# A nanobody against the bacterial ribonuclease VapC

The surface that this nanobody covers on the ribonuclease VapC consists of a short loop, the helix ends on either side of it, and one face of a neighbouring helix. It mixes small and hydrophobic side chains with a few charged ones. Every structure and effect on binding here is a model's prediction, plausible but not measured.

Target sequence: MTDIYAESSAVLRWLLGAPNADQIEELLASAARITTSAITSPEVGRTLRRLVATQALSPEARDRAWVRFKSAIAHWTVYAVTDEVLARVSEVFPGEPLRTVDAIHLATAAQYGAEIGVPLVVSTDDRVKRNALGLGLLVSDSL

Starting nanobody: QVQLVESGGGLVQPGRSLRLSCAASGYKVEDLRNAWYRQAPGKQRELVASIGPYGVTYYADSVKGRFTISRDNGKNTVYLQMNSLKPEDTAVYYCNVKSDKYWGQGTQVTVSS

Folding the sequences together gives this model.
């Protein structure tokens, strides 16, 4: 049984029913614990607002998706973006370049690994997956 | 039990249109991701289009702008509108839910002169 770190790219694909959503749901359902960063909620929230603004999602459907997300994350372990995480974000990563938000996820997952146990990083972002491997984290294979 | 029944396939000339239907039972089409896959002879089954529970759609690059996935929640039916059909669209088209678990029987689409 493995702890999962759910990175926002996978969370959004799971939430919105993207092609690999069923695989992501199976990974989440099999996890001993699901963890993520506090930054995940605003990432999901901003993406849903953008989808409404671009007419890919109705306002009513956005509200239902947000409720589902908040209900799910209430059962997850959510880590704050601490000063220690932010300090790590400014340092080099194995697979540069990275966006700030990707670095927050990786720093949080790595800190979790050092303090609790190496998680399976569940992500669909190639930069996140490459860096997670370089940091010695487990990475979901077929996403 | 989940059942998926495809219809609407046939033989058509290039440039024409077809609409495939997938009548679903055992679940509500608005509650799950629904997808259309296709398989040409000698090839792997490939995703064509999907629609998530909140209406967000996804398309293979080869069909973007030509195909449209939709659903009618009242009829519990998922559709694939296929416009500007090409010979390379020739395949058996399958309706799918729950990734590799529930598949329809398939409907043949043949595009040839």
């Amino acid at each position: 049984m493995t702890d999962i770190y759910a990175e926002s790219s996978a969370v959004l694909r799971w939430l919105l029913g993207a092609p690999n959503a069923d695989q992501i749901e199976e990974l989440l359902a099999s996890a001993a614990r699901i963890t993520t960063s506090a930054i995940t909620s605003p990432e999901v929230g901003r993406t849903l607002r953008r989808l409404v603004a671009t007419q890919a999602l109705s306002p009513e459907a956005r509200d239902r998706a947000w409720v589902r997300f908040k209900s799910a994350i209430a059962h997850w372990t959510v880590y704050a973006v601490t000063d220690e995480v932010l300090a790590r974000v400014s340092e080099v990563f194995p697979g540069e370049p990275l966006r700030t938000v990707d670095a927050i996820h990786l720093a949080t997952a790595a800190q979790y690994g050092a303090e609790i146990g190496v998680p399976l990083v569940v992500s669909t972002d190639d930069r996140v997956k490459r860096n997670a491997l370089g940091l010695g984290l487990l990475v979901s294979d077929s996403l | 039990q989940v059942q998926l029944v495809e219809s609407g396939g046939g033989l058509v000339q290039p440039g024409r249109s077809l609409r495939l239907s997938c009548a679903a039972s055992g679940y509500k089409v608005e509650d799950l991701r629904n997808a259309w896959y296709r398989q040409a002879p000698g090839k792997q089954r490939e995703l064509v289009a999907s629609i998530g529970p909140y209406g967000v759609t996804y398309y293979a690059d080869s069909v973007k702008g030509r195909f449209t996935i939709s659903r009618d929640n009242g009829k519990n039916t998922v559709y694939l509108q296929m416009n500007s059909l090409k010979p390379e669209d020739t395949a058996v088209y399958y309706c799918n839910v729950k990734s590799d678990k529930y598949w329809g029987q398939g409907t043949q689409v043949t595009v040839s002169s």

Residues are numbered sequentially along each chain, not by an antibody scheme. At the start, the binder's R33 (CDR1) lies against target G17 and P19 and forms a salt bridge with target D22. Binder L47 (framework) touches target P19, and binder Y58 (CDR2) covers target A18 and P19. Binder Y54 (CDR2) rests on the target helix bearing R64, A65 and R68, while binder S99 (CDR3) meets target D22.

Each trial mutates the nanobody and is compared with the working design, the highest ranked so far.

## Trial 1: Y54F

Problem: What happens when Y54 in CDR2 loses its hydroxyl?

Solution: Y54F ranks higher and becomes the working design. The ring keeps its contacts with target R64, A65 and R68 and now also reaches target L15. Elsewhere, binder R33 gains hydrogen bonds to the backbone of target G17 and A18. A purely nonpolar ring probably settles more easily between leucine, alanine and the aliphatic stems of the arginines.

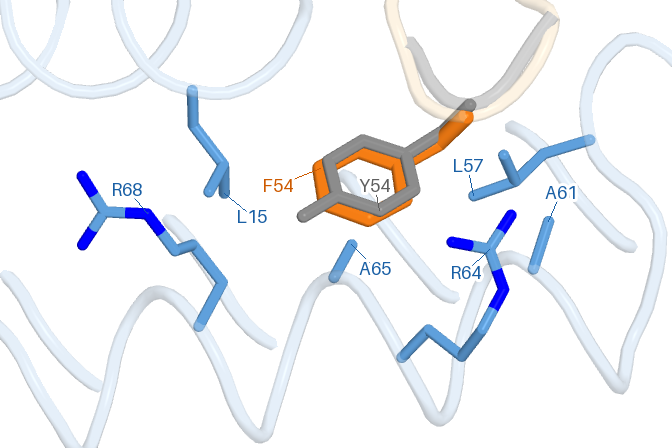
Y54F with target L15, R64, A65 and R68, showing the old side chain in gray, the new one in orange and target residues in blue. Only one of the repeated predictions is pictured each time, with dashes for its possible hydrogen bonds; a bond that most other predictions lack is treated as absent in the text.

## Trial 2: P53R+F54L

Problem: How does CDR2 fare with arginine at 53 and leucine at 54?

Solution: P53R+F54L ranks far lower, and the model cannot place the binder reliably. P53 only grazes target L15, L16, G17 and R64, whereas F54 sits firmly against the helix. Arginine may crowd the site or reshape the loop, and leucine lacks the ring's broad face. Their effects cannot be separated.

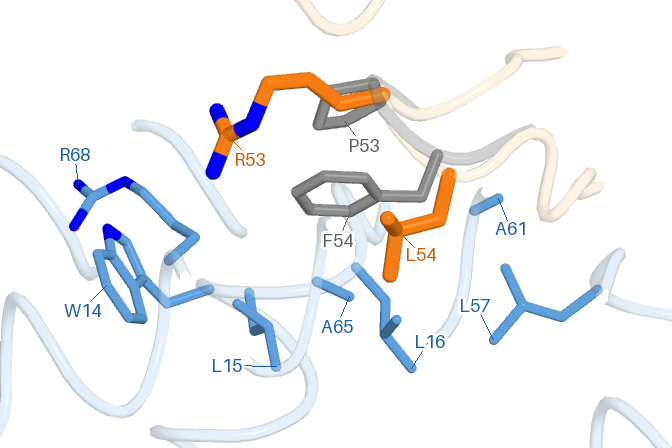
P53R+F54L laid onto the earlier pose, with target L15, L16, A65 and R68.

## Trial 3: G52F

Problem: What does a phenyl ring do in place of G52 in CDR2?

Solution: With G52F, the design ranks far lower. The glycine lightly brushes target L16 and G17, and the variant has no dependable binding position. There is probably too little room for a ring so close to the target's loop.

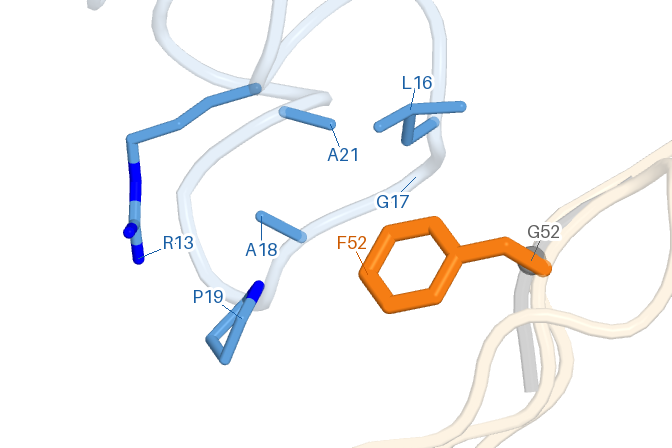
G52F laid onto the earlier pose, with target L16, G17, A18 and P19.

## Trial 4: G52E

Problem: And with a flexible, charged side chain at the same position?

Solution: G52E also ranks far lower, leaving the complex uncertain. Glutamate would find no complementary charge on target L16 or G17. Since an aromatic and an acidic residue fare alike, the likely issue is bulk, or the loss of a backbone shape that glycine permits.

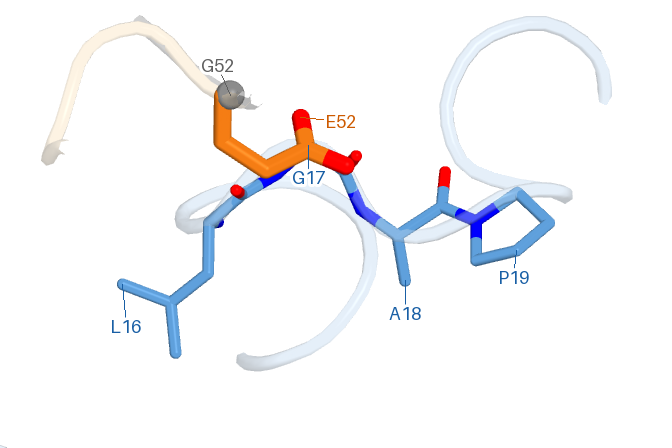
G52E laid onto the earlier pose, with target L16, G17, A18 and P19.

## Trial 5: G55A

Problem: What comes of adding a methyl group to G55 in CDR2?

Solution: G55A ranks lower. The glycine skims target A56, while the alanine makes no consistent contact with the target. So faint a contact hardly explains the drop, and alanine may instead strain the turn next to binder F54.

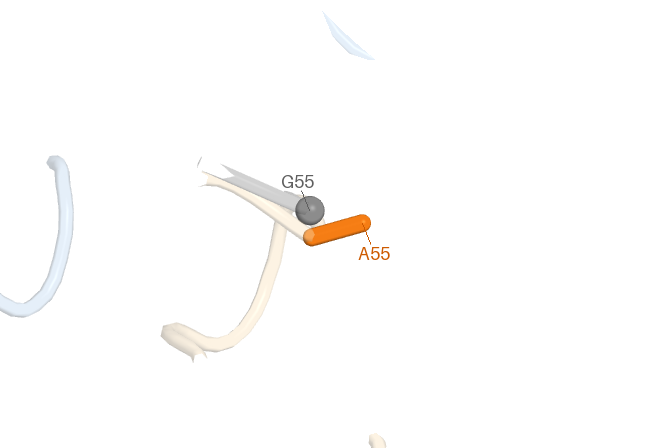
G55A, with no target residue near enough to be drawn.

## Trial 6: Y58H

Problem: How does histidine compare with tyrosine at position 58 in CDR2?

Solution: A far lower rank follows from Y58H. The tyrosine lies over target A18 and P19, but with histidine the model finds no convincing arrangement. Aromatic rings stack well on proline, and the smaller, more polar imidazole may cover this nonpolar patch too poorly.

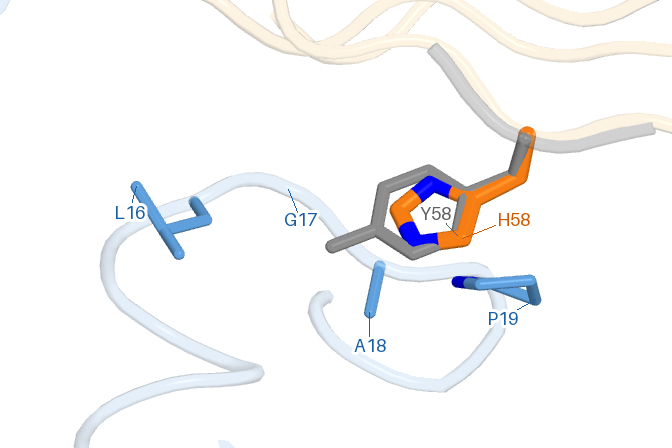
Y58H with target G17, A18 and P19.

## Trial 7: Y58K

Problem: What if position 58 carries a long, positive side chain?

Solution: Y58K ranks far lower, with the binder's placement in doubt. Lysine has a hydrocarbon stem but no flat face to lay over target A18 and P19. Neither residue offers a partner for its charge, which may add to the cost.

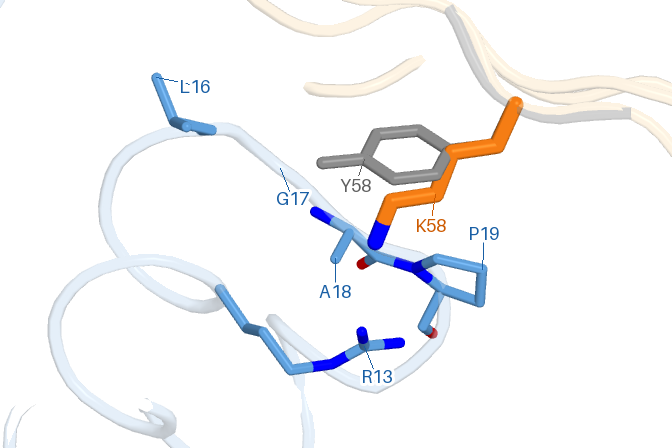
Y58K laid onto the earlier pose, with target R13, A18 and P19.

## Trial 8: F54R+K98S

Problem: What is the effect of arginine at 54 in CDR2 together with serine at 98 in CDR3?

Solution: The pair F54R+K98S ranks far lower and yields no trustworthy complex. Arginine replaces the ring beside target L15 and would bring positive charge near target R64 and R68. K98 has only a glancing contact with target D22, so position 54 is the likelier cause, although the trial does not isolate it.

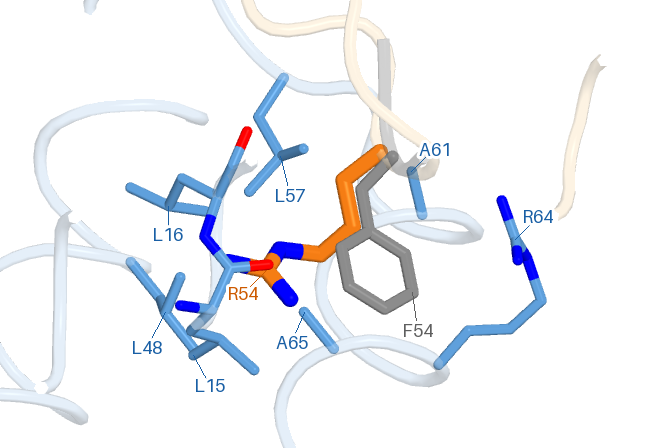
F54R laid onto the earlier pose, with target L15, A61, R64 and A65.

## Trial 9: F54Y+K98R

Problem: How does the design respond to tyrosine back at 54, with arginine at 98?

Solution: F54Y+K98R ranks lower. The tyrosine touches target A61, R64 and A65 but gives up L15 and R68, and binder R33 loses its hydrogen bonds to the backbone of target G17 and A18. R98 stays as marginal to target D22 as the lysine. This largely mirrors trial 1 and suggests that the hydroxyl is responsible, though K98R may contribute.

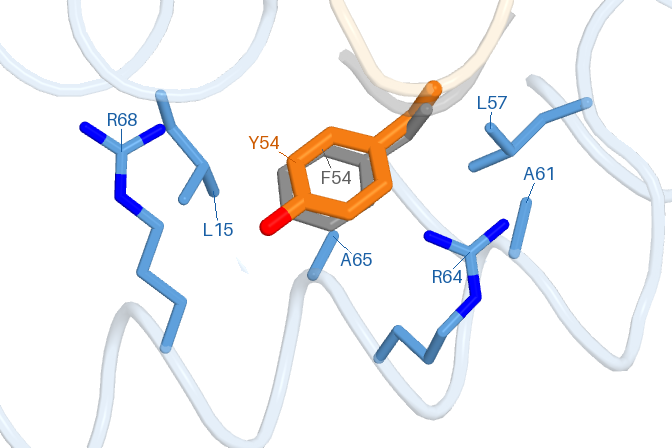
F54Y with target L15, A61, R64, A65 and R68.

## Trial 10: Y58E

Problem: What does a negative charge do at position 58?

Solution: Y58E ranks far lower, and the model again fails to settle on a binding mode. Histidine, lysine and glutamate all fare badly here, so the sign of the charge seems unimportant. Each probably lacks the broad cover that tyrosine gives target A18 and P19.

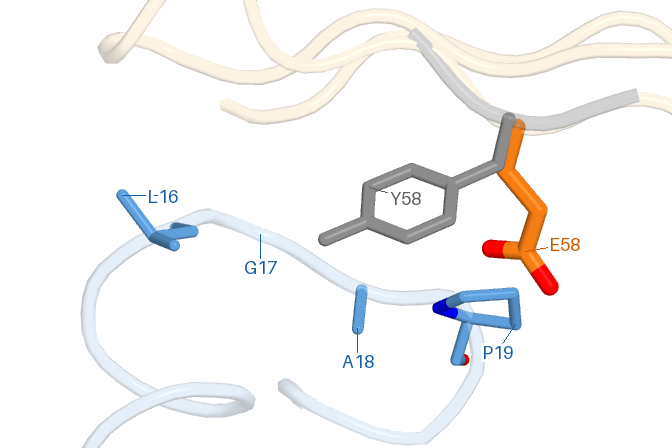
Y58E laid onto the earlier pose, with target G17, A18 and P19.

## Trial 11: S99G

Problem: What changes when S99 in CDR3 loses its side chain?

Solution: S99G ranks about level with the working design and is not adopted. Serine touches target D22 and hydrogen bonds to it through both its backbone and its hydroxyl. Glycine keeps only the backbone bond, which suggests that the hydroxyl adds little to predicted binding.

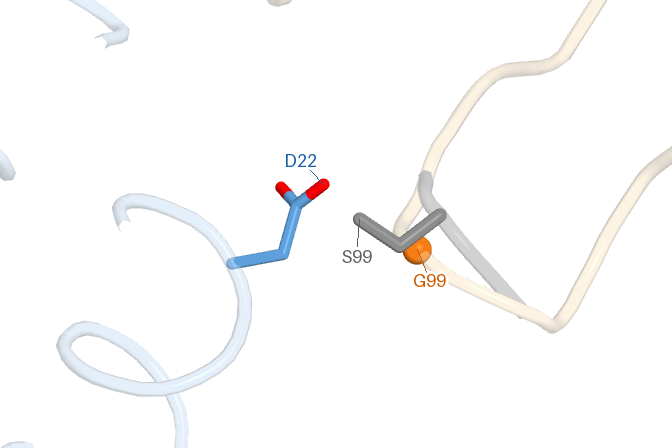
S99G with target D22.

## Trial 12: F54T

Problem: How does a small, branched residue perform at position 54?

Solution: F54T ranks far lower, with no credible placement on the target. Threonine is partly polar and probably too short to span target L15, R64, A65 and R68. Because this mutation comes alone, it is the clearest evidence for the value of the ring.

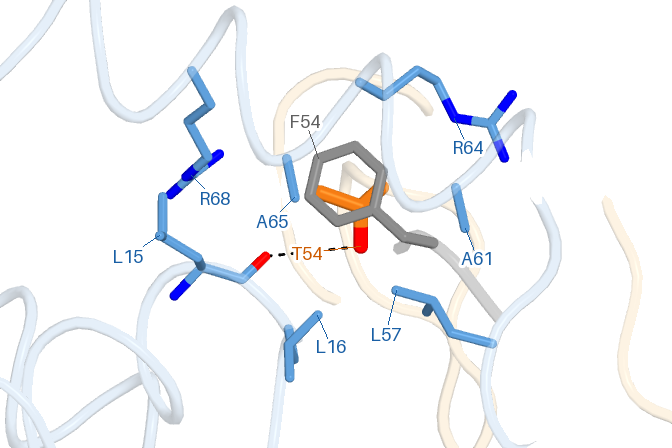
F54T with target L15, R64, A65 and R68.

## Trial 13: D31E+R33K

Problem: What follows from two charge-preserving swaps in CDR1?

Solution: D31E+R33K ranks higher, and both mutations enter the working design. Position 31 makes no lasting target contact as either residue. K33 retains the salt bridge to target D22 and the contacts with G17 and P19, but hydrogen bonds to the backbone of P19 instead of G17 and A18. Lysine's compact tip may fit this spot better, although the credit cannot be divided between the mutations.

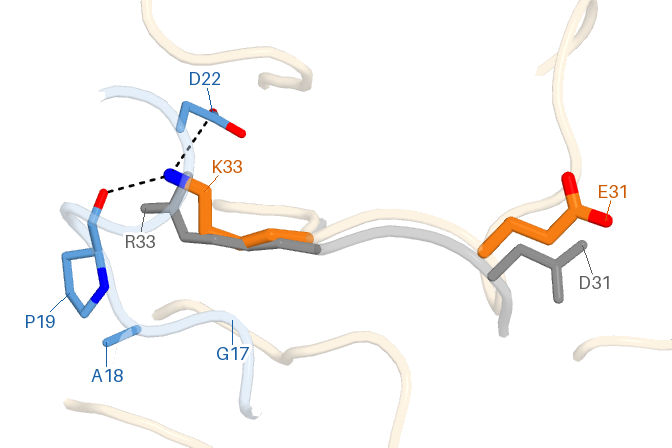
D31E+R33K with target G17, A18, P19 and D22.

## Trial 14: S99Q

Problem: What happens with a longer polar side chain at position 99?

Solution: The design ranks far lower with S99Q. Glutamine keeps the backbone hydrogen bond to target D22 but loses serine's other contacts with it. Glycine loses the same ones at no evident cost, so the contacts do not explain the result. The larger side chain may be hard to accommodate.

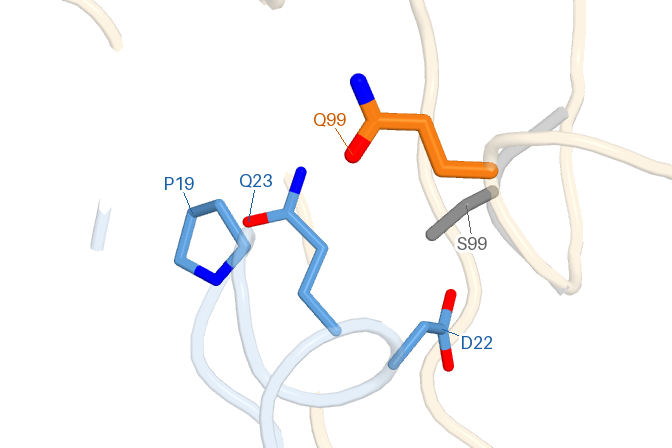
S99Q with target P19, D22 and Q23.

## Trial 15: S50V

Problem: How does valine compare with serine at position 50 in CDR2?

Solution: S50V ranks higher and is carried into the working design. Serine sits at the fringe of target G17 and P19, whereas valine presses against P19. Its methyl groups probably help complete a nonpolar cradle for the proline, alongside binder L47 and Y58.

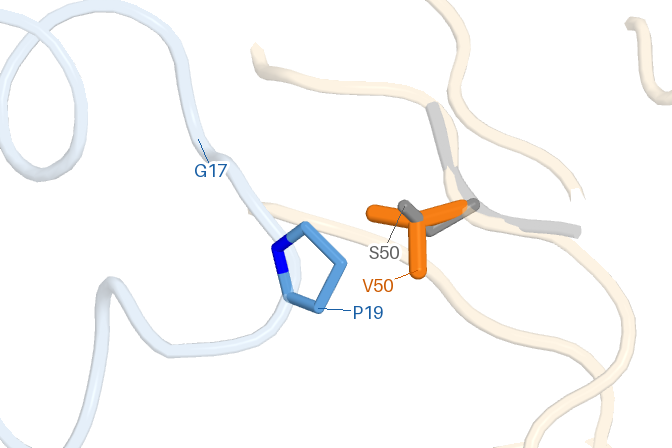
S50V with target G17 and P19.

## Trial 16: G52D+G55R

Problem: What if the CDR2 glycines at 52 and 55 take opposite charges?

Solution: G52D+G55R ranks far lower, and its position on the target is unresolved. The glycines make only slight contact, G52 with target L16 and G17 and G55 with target A56. Earlier substitutions at each position also rank lower, so either mutation could be crowding the site or distorting the loop.

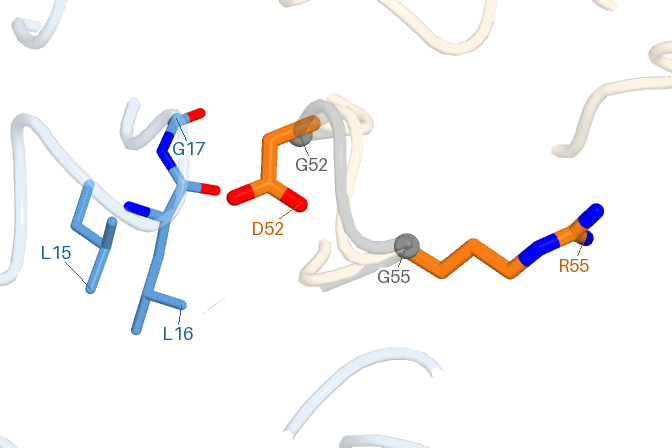
G52D+G55R laid onto the earlier pose, with target L15, L16 and G17.

## Trial 17: K33R+V50S

Problem: What is the result of restoring arginine at 33 and serine at 50 while keeping E31?

Solution: K33R+V50S ranks lower and is set aside. R33 preserves the salt bridge to target D22 and touches G17 and P19, but its hydrogen bond goes to the backbone of A18 rather than P19. S50 loses valine's contact with P19 and merely brushes G17. The drop agrees with trial 15, but arginine's share in it is unknown.

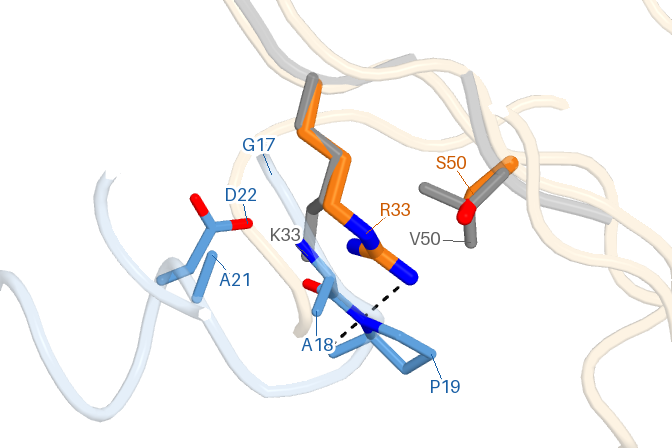
K33R+V50S with target G17, A18, P19 and D22.

## What the target wants from a binder

The best design overall comes from trial 15 and carries D31E+R33K+S50V+Y54F. It ranks far higher than the starting nanobody, and its interface is predicted with confidence.

Final nanobody: QVQLVESGGGLVQPGRSLRLSCAASGYKVEELKNAWYRQAPGKQRELVAVIGPFGVTYYADSVKGRFTISRDNGKNTVYLQMNSLKPEDTAVYYCNVKSDKYWGQGTQVTVSS

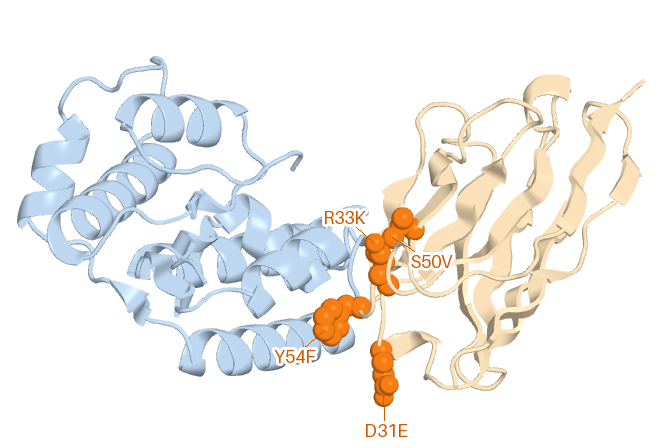
The whole final complex, with the target in pale blue, the binder in pale orange and the side chains that differ from the start as orange spheres.

The predictions favor nonpolar cover for the target's loop. Binder Y58 lies over target G17, A18 and P19, while binder V50 and the untested L47 close around P19. Against target L15, R64, A65 and R68, they favor an aromatic ring at binder position 54, with phenylalanine ahead of tyrosine.

Target D22 is met by a positive side chain at binder position 33 and by the backbone at position 99, where serine and glycine both serve. The best design has lysine at 33, though its advantage is never tested apart from other mutations.

The predictions argue against replacing the binder's glycines at 52 and 55, putting polar or charged residues in place of the rings at 54 and 58, and lengthening position 99 to glutamine.